# Recognition of a cysteine-rich KTR protein by a nanobody

The site on the cysteine-rich KTR protein from Breoghania poses a mixed chemical problem. Arginines lie close to leucines and acidic residues, and much of the surface is loop, with exposed backbone groups. A binder has to cover the nonpolar patches while compensating the charged and polar groups for the water it displaces.

Target sequence: MIVASVAEINAEGARLAICCPNCARLRYLNIDRLDQKASLEEVAAGLKCTRCLEPEIEVRVMRRDPKTGFWPAESAR

Starting nanobody: QVQLQESGGGLVQAGGSLRLSCTTSGFSYGIAYMSWFRQAPGEEREFVGEISLNSGSTRYADSVKGRFTISRDNAKNTFYLQMNSLKTEDTAVYYCARPLAVFDDEDEKDEYGPWGQGTQVTVSS

Predicted complex (target, then binder):
């Protein structure tokens, strides 16, 4: 598979977040409510920023900081 | 690019049945749920039920549980709301909808929009 699927990200224990390029908002997504067969590009095409309604959002793979073990913080500017 | 269009509304007598349809134009990506809502005059939209595209499991509001059934026809990209044992209180405009995003926060309600025209269901006594 050339492009990671939601199921592959879910299986490795990583998370997904929406990142709005317009307002810089970053929020973790409920990965179990996403289409498990979708690619990350397909997920991004189906979402919008809930603050500014920006349709061209980024879906970012989020992983624990290997040094601290913490998930990166959300941003709700 | 995904648009949802409701149909199948009409006038029906109390105790009757009606089946609503929700047709997607284009391919639905990302969100693995489809929800039905309704709105009576002078009231806010209320959740009716939803179906998971991953598992096929359904969930319903208490006011319709046991009377309404959501199903999917994968071959036609169509979702159905089968409404049985209709009551006058079921009179409303019915909408299908998907959330804008689904956040990993149990306390946060999903935001939906934009809404379509809906389909009117009128239950006469």
């Amino acid at each position: 598979m050339i492009v990671a699927s939601v199921a592959e990200i879910n299986a490795e224990g990583a998370r997904l977040a929406i990142c709005c390029p317009n307002c810089a908002r970053l929020r973790y997504l409920n990965i179990d409510r996403l289409d498990q067969k979708a690619s990350l590009e397909e997920v991004a095409a189906g979402l919008k920023c809930t603050r500014c309604l920006e349709p061209e959002i980024e879906v970012r793979v989020m992983r624990r900081d290997p040094k601290t073990g913490f998930w990166p913080a959300e941003s709700a500017r | 690019q995904v648009q949802l269009q409701e149909s199948g509304g009409g006038l029906v007598q109390a105790g009757g049945s009606l089946r609503l349809s929700c047709t997607t134009s284009g391919f639905s990506y990302g969100i693995a749920y489809m929800s039905w809502f309704r709105q009576a005059p002078g009231e806010e939209r209320e959740f009716v039920g939803e179906i998971s595209l991953n598992s096929g499991s359904t969930r319903y509001a208490d006011s319709v549980k046991g009377r309404f059934t959501i199903s999917r026809d994968n071959a036609k990209n169509t979702f159905y709301l089968q409404m049985n044992s209709l009551k006058t209180e079921d009179t409303a405009v019915y909408y299908c909808a998907r959330p804008l995003a689904v956040f990993d926060d149990e306390d946060e309600k999903d935001e939906y929009g934009p809404w379509g025209q809906g389909t009117q269901v009128t239950v006469s006594s």

All structures and binding outcomes described here are computed predictions, and none has been measured. Numbering runs sequentially along each chain rather than by an antibody scheme, and residues belong to the nanobody unless assigned to the target.

In the starting model, CDR1 lies against target residues 33 to 35, Glu42 and Leu47. From CDR2, Glu50 forms a salt bridge with target Arg33. CDR3 hydrogen-bonds to the target backbone at Tyr28, Asn30 and Lys48. Each trial modifies the running best, initially this design, and is compared with it.

## Trial 1: S28T/L100V/F103Y/E111A

Ser28 in CDR1 has no steady contact. In CDR3, Leu100 rests on target Lys48 and Thr50, Phe103 lies against target Arg27, Leu29 and Thr50, and Glu111 grazes target Thr50.

The combination is predicted to be neutral and is not kept. Val100 retains the backbone bond to target Lys48 but loses its packing, while Tyr103 leaves target Leu29 and hydrogen-bonds to Thr50. Asp105 gains a salt bridge to target Arg27, so gains and losses may cancel.

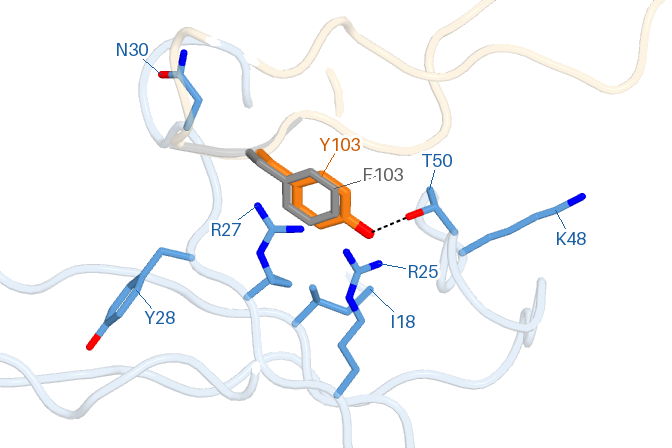
F103Y, with the old side chain gray, the new one orange and target residues, including Arg27 and Thr50, blue. In every panel, a dashed line is a polar contact in that particular model; some don't hold up in repeat predictions, and the text doesn't count them.

## Trial 2: D104E

Asp104 in CDR3 forms a salt bridge with target Arg15, bonds to the backbone of target Tyr28 and contacts target Tyr28 and Asn30.

Predicted affinity is essentially unchanged, and the starting design stays. Glu104 preserves these interactions except for the contact with target Asn30, suggesting that either length of acid serves.

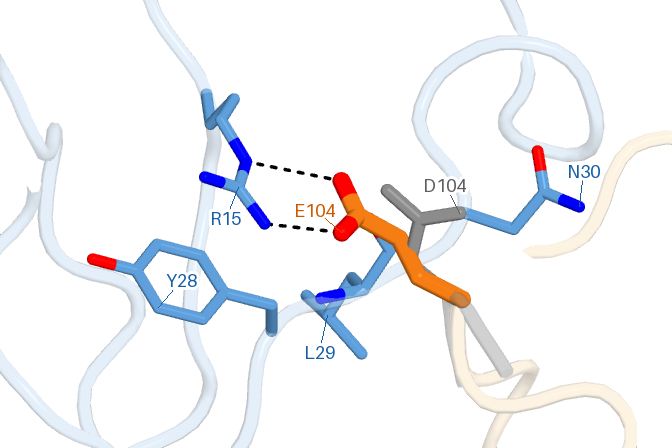
D104E beside target Arg15, Tyr28 and Asn30.

## Trial 3: Y29I/R98K/V102N/D104Y

Tyr29 in CDR1 leans on target Glu42, and Arg98 in CDR3 brushes target Gly46. Val102 bonds to the backbone of target Asn30 and covers target Arg33 and Leu34, while Asp104 pairs with target Arg15.

Predicted affinity falls, and no reliable binding geometry emerges. Removing the acid and making Val102 polar are plausible causes, but the swaps cannot be separated.

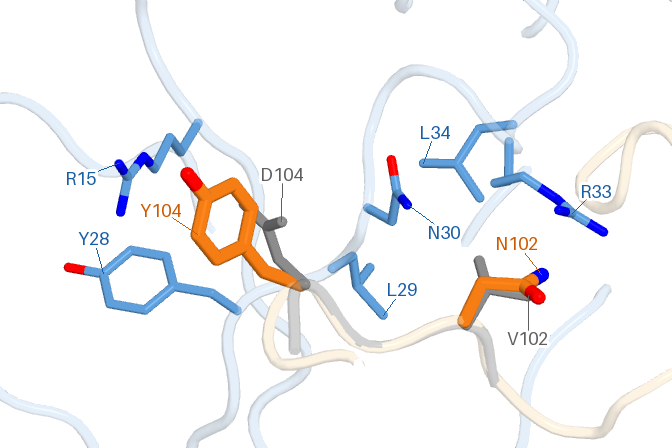
D104Y and V102N with target Arg15, Asn30 and Arg33.

## Trial 4: N54G/E108D

Asn54 in CDR2 hydrogen-bonds to the target backbone at Leu34 and Gln36. Glu108 in CDR3 pairs with target Arg27.

These swaps are predicted to impair binding, and the nanobody's placement becomes uncertain. Glycine has no side chain for hydrogen bonding and aspartate has less reach than glutamate; either could matter.

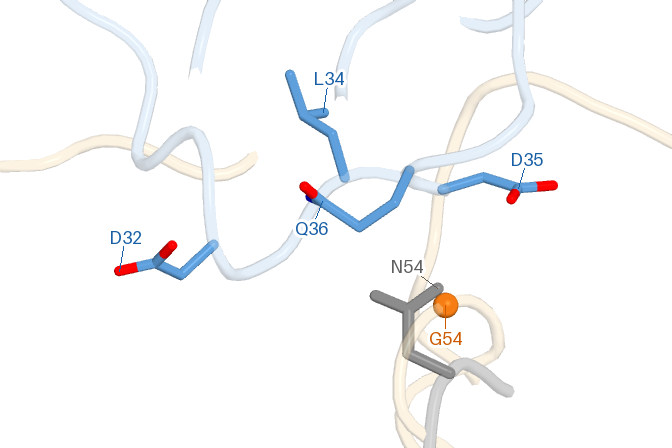
N54G near target Leu34, Asp35 and Gln36.

## Trial 5: Y29V/D104K

Tyr29 contacts target Glu42, and Asp104 holds the salt bridge to target Arg15.

Predicted affinity decreases, leaving no dependable model of the contacts. Lysine would put a positive charge beside the arginine, a likely penalty, although losing the ring at position 29 may contribute.

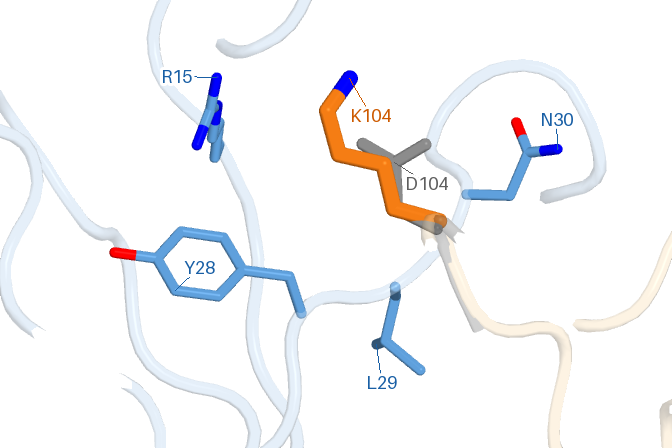
D104K with target Arg15 and Tyr28.

## Trial 6: Y29F/G30A/A32L/R98Q

In CDR1, Gly30 and Ala32 make backbone hydrogen bonds to target Asp35 and Arg33, respectively, and Ala32 nestles against target Leu34 and Asp35. Tyr29 meets target Glu42, and Arg98 skims target Gly46.

The set is predicted to be deleterious. The complex cannot be modelled with confidence, so crowding where the backbones meet is only a possible explanation.

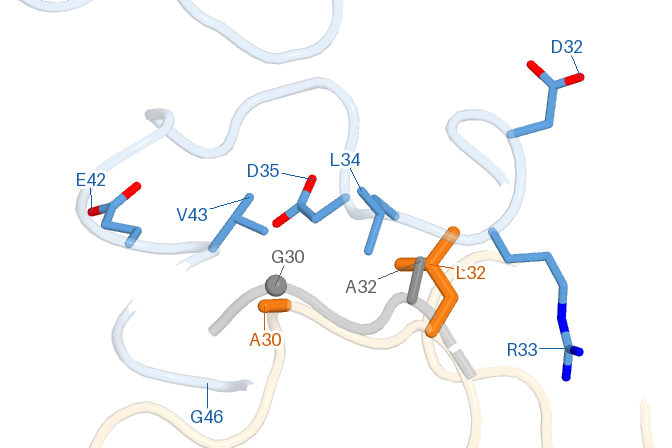
A32L and G30A among target Arg33, Asp35 and Val43.

## Trial 7: G30F/N54D

Gly30 bonds to the target backbone at Asp35, and Asn54 does so on either side of that residue.

Predicted affinity falls, with no trustworthy structure to inspect. A phenyl ring may not fit at position 30, and Asp54 could be repelled by target Asp35.

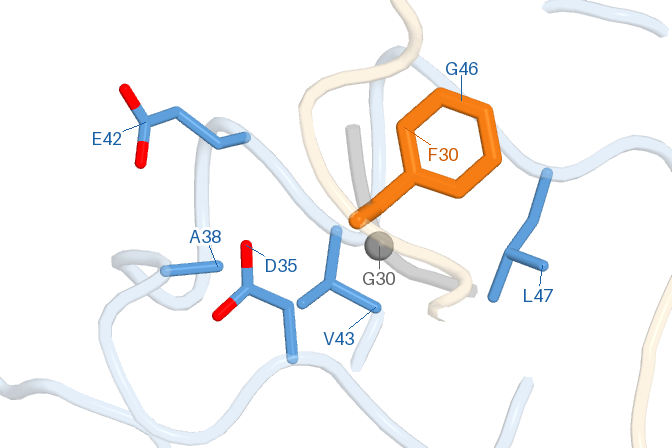
G30F with target Asp35, Val43 and Leu47.

## Trial 8: Y29F/D104E/E106G/D110E

Tyr29 touches target Glu42 and Asp104 pairs with target Arg15. Glu106 and Asp110, both in CDR3, have no lasting partner on the target.

Predicted affinity rises, and this variant becomes the running best. Glu110 forms salt bridges with target Arg25 and Arg27, and Asp105 replaces Glu108 as another partner of the latter. Glu104 keeps the bridge to target Arg15, while Phe29 and Gly106 make no steady contact. The longer reach of Glu110 is an attractive explanation, since D104E alone is predicted to be neutral, but the trial does not isolate it.

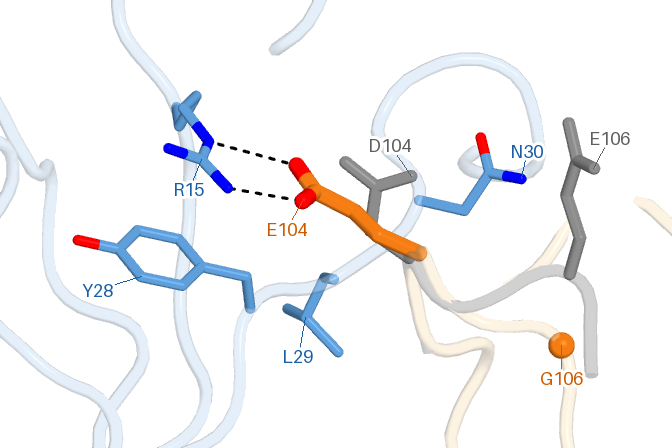
D104E and E106G, shown with target Arg15 and Tyr28.

## Trial 9: G30L

Gly30 meets target Asp35 backbone to backbone.

With this single swap, predicted affinity falls sharply. No convincing bound arrangement is found, and a reasonable inference is that leucine obstructs the close approach that glycine allows.

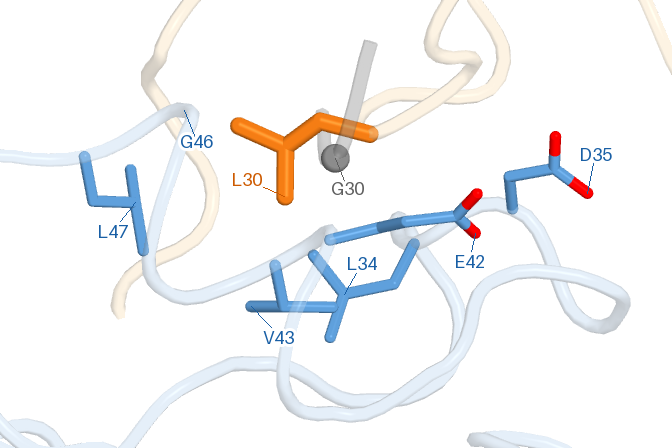
G30L near target Asp35, Val43 and Gly46.

## Trial 10: L100Y

Leu100 bonds to the backbone of target Lys48 and lies across that residue and target Thr50.

Tyrosine is predicted to impair binding. It nevertheless keeps those contacts and reaches target Leu53, while Glu108 and Glu110 gain salt bridges. The contacts do not explain the loss.

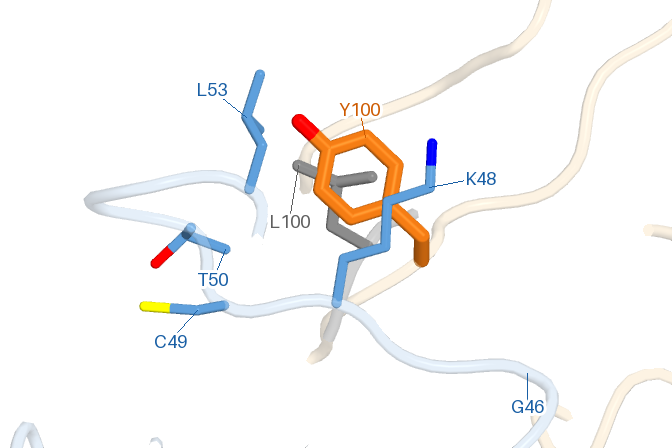
L100Y beside target Lys48, Thr50 and Leu53.

## Trial 11: S28T

In the running best, Ser28 only grazes target Glu42 and Gly46, both in a helix.

The swap is predicted to be beneficial and is carried forward. Thr28 settles against target Glu42, probably helped by its extra methyl group. In trial 1, the accompanying swaps or the different background may have hidden this benefit.

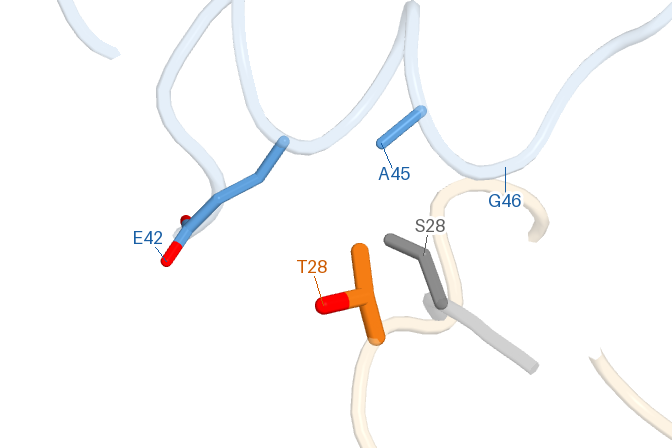
S28T with target Glu42, Ala45 and Gly46.

## Trial 12: Y33F/L100N

Tyr33 in CDR1 lies against target Arg33, and Leu100 covers target Lys48 and Thr50.

Predicted affinity increases, and both swaps enter the running best. Phe33 maintains the arginine contact without a hydroxyl. Asn100 keeps the backbone bond and packing at target Lys48 but gives up Thr50, and Pro114 parts from target Leu53. These losses offer no clear reason for the gain, and neither swap can be credited alone.

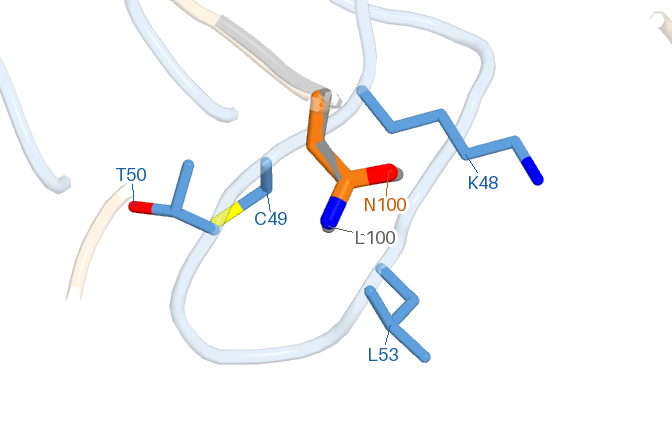
L100N near target Lys48, Thr50 and Leu53.

## Trial 13: G30A

Gly30 still makes its backbone bond to target Asp35.

Adding a methyl group is predicted to impair binding severely. Ala30 retains the bond and presses against target Val43 and Gly46, while Glu110 loses its salt bridges to target Arg25 and Arg27. The methyl may shift the nanobody enough to disturb CDR3.

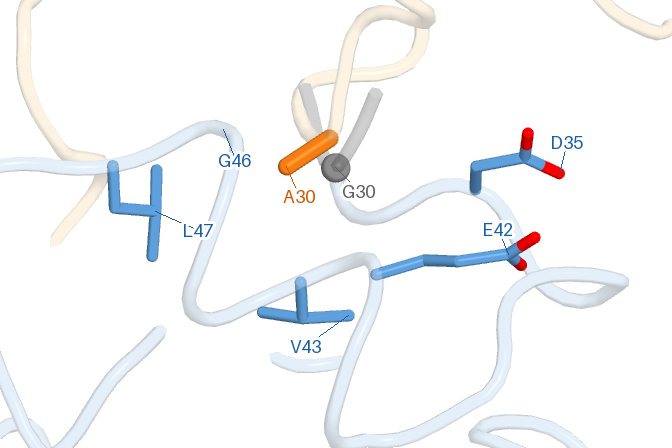
G30A with target Asp35, Val43 and Gly46.

## Trial 14: A101Y

Ala101 in CDR3 makes only glancing contact with target Leu29, Leu47, Lys48 and Thr50.

Predicted affinity decreases steeply. Tyr101 contacts target Ile18, Leu47 and Thr50 and hydrogen-bonds to the target backbone at Lys48 and Cys49, but Asn100 loses its own backbone bond there. The ring appears to make room for itself at its neighbor's expense.

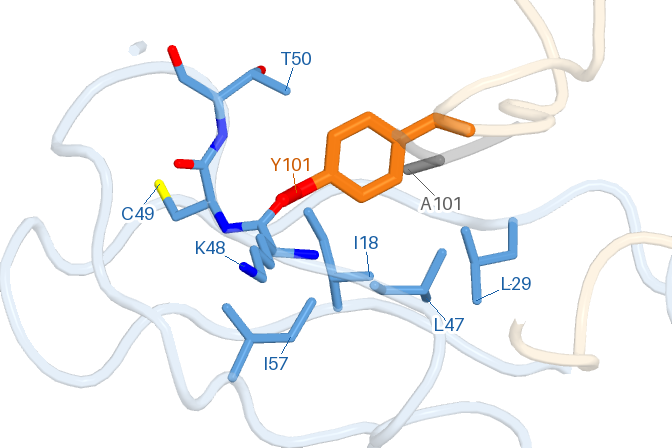
A101Y among target Ile18, Leu47, Lys48 and Thr50.

## Trial 15: I31Q

Ile31 in CDR1 makes a hydrophobic contact with target Leu47.

Glutamine is predicted to be deleterious. It merely brushes target Asp35 and Gly46, and Ala32 loses its backbone bond to target Arg33. A polar amide is probably a poor substitute for hydrocarbon against leucine.

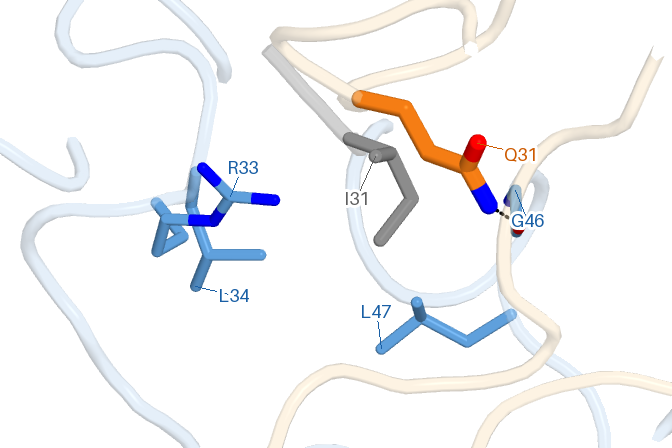
I31Q near target Arg33, Gly46 and Leu47.

## Trial 16: F103M

Phe103 now sits among target Ile18, Arg27, Leu29 and Thr50.

A large fall in predicted affinity follows the swap. Met103 keeps these contacts except for target Leu29. A flexible chain seems unable to replace a broad, rigid ring, which agrees with the tolerance of tyrosine in trial 1.

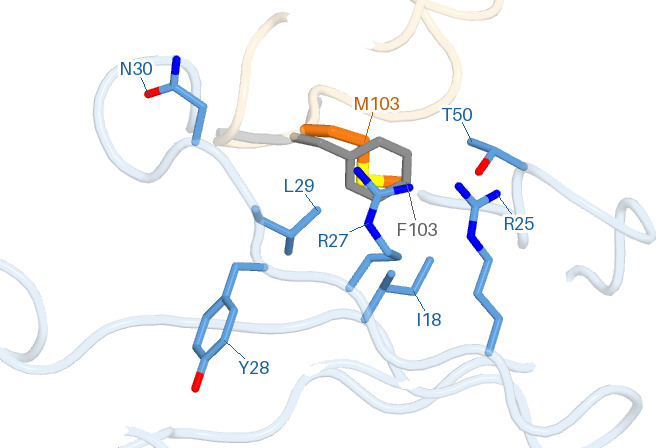
F103M with target Ile18, Arg27, Leu29 and Thr50.

## Trial 17: A32R

Ala32 bonds to the backbone of target Arg33 and touches target Leu34 and Asp35.

Arginine is predicted to improve binding and joins the running best. Arg32 retains only the packing against target Asp35, and Asn54 loses its bond to target Leu34. Attraction to the aspartate may compensate, but no salt bridge is modelled, so the reason remains uncertain.

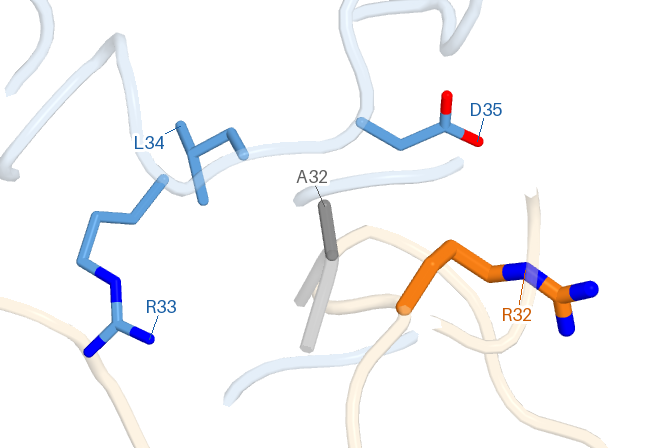
A32R beside target Arg33, Leu34 and Asp35.

## Trial 18: G30A

Gly30, bonded to the backbone of target Asp35, now shares its loop with Arg32.

Predicted affinity falls, though by less than in trial 13. Ala30 keeps the bond and touches target Val43, this time with no salt bridge lost. Tight space or a backbone conformation suited to glycine could account for both results.

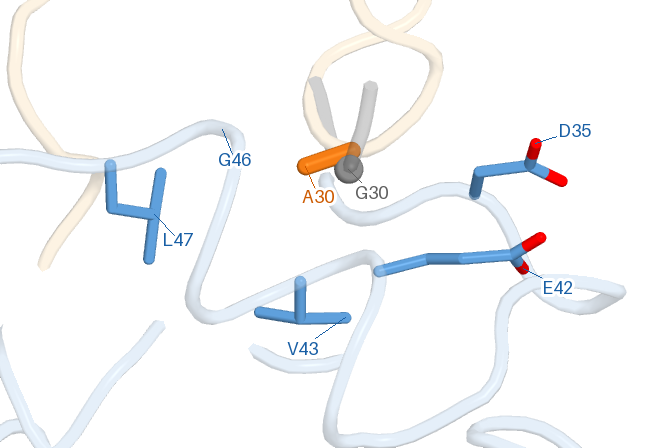
G30A near target Asp35, Glu42 and Val43.

## Trial 19: E110Y

Glu110 forms a salt bridge with target Arg27.

Tyrosine is predicted to be strongly deleterious, and the variant has no well-defined position on the target. Loss of the charge pair is the likely cause, although the ring's bulk may add to it.

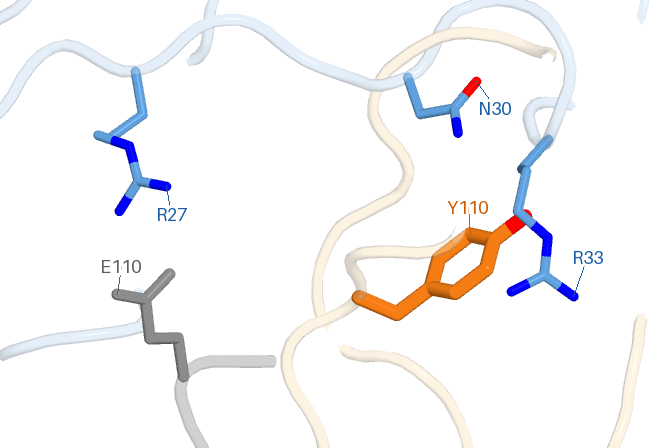
E110Y, laid onto the earlier design's pose, with target Arg27, Asn30 and Arg33.

## The resulting design and what the target favors

The best design overall comes from trial 17 and carries S28T/Y29F/A32R/Y33F/L100N/D104E/E106G/D110E. Its predicted affinity is far higher than that of the start, and its interface is modelled with confidence.

Final nanobody: QVQLQESGGGLVQAGGSLRLSCTTSGFTFGIRFMSWFRQAPGEEREFVGEISLNSGSTRYADSVKGRFTISRDNAKNTFYLQMNSLKTEDTAVYYCARPNAVFEDGDEKEEYGPWGQGTQVTVSS

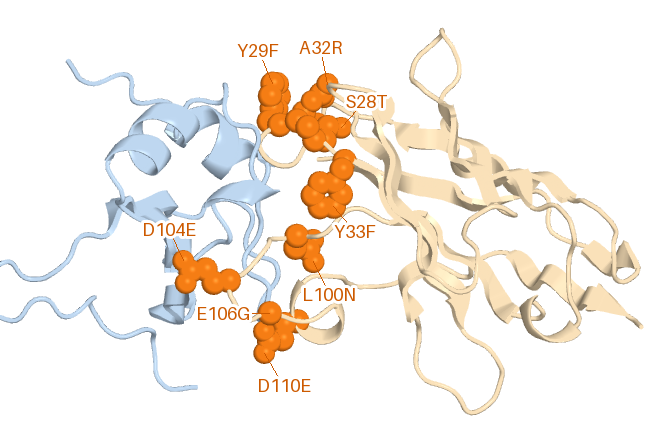
The final complex, with the target pale blue, the nanobody pale orange and side chains that differ from the start as orange spheres.

The predictions favor acids facing the target's arginines. Position 104 accepts aspartate or glutamate opposite target Arg15, while glutamate at 110 reaches target Arg27. Glu50 pairs with target Arg33, though no trial tests it.

Nonpolar contacts appear to need an aromatic ring at 103, against target Ile18, Arg27, Leu29 and Thr50, and a hydrophobic side chain at 31, against target Leu47. Threonine at 28 and arginine at 32 each raise predicted affinity, whereas Phe33 and Asn100 are supported only as a pair.

Backbone hydrogen bonds from positions 30, 100, 102 and 104 frame the final interface, and the predictions favor glycine at 30 and a small residue such as alanine at 101. They argue against any side chain at 30, tyrosine at 100 or 101, a polar amide at 31, a flexible chain at 103 and loss of the acid at 110 or, less certainly, 104. On this surface, extra contacts from a larger side chain are by themselves a poor guide to predicted affinity.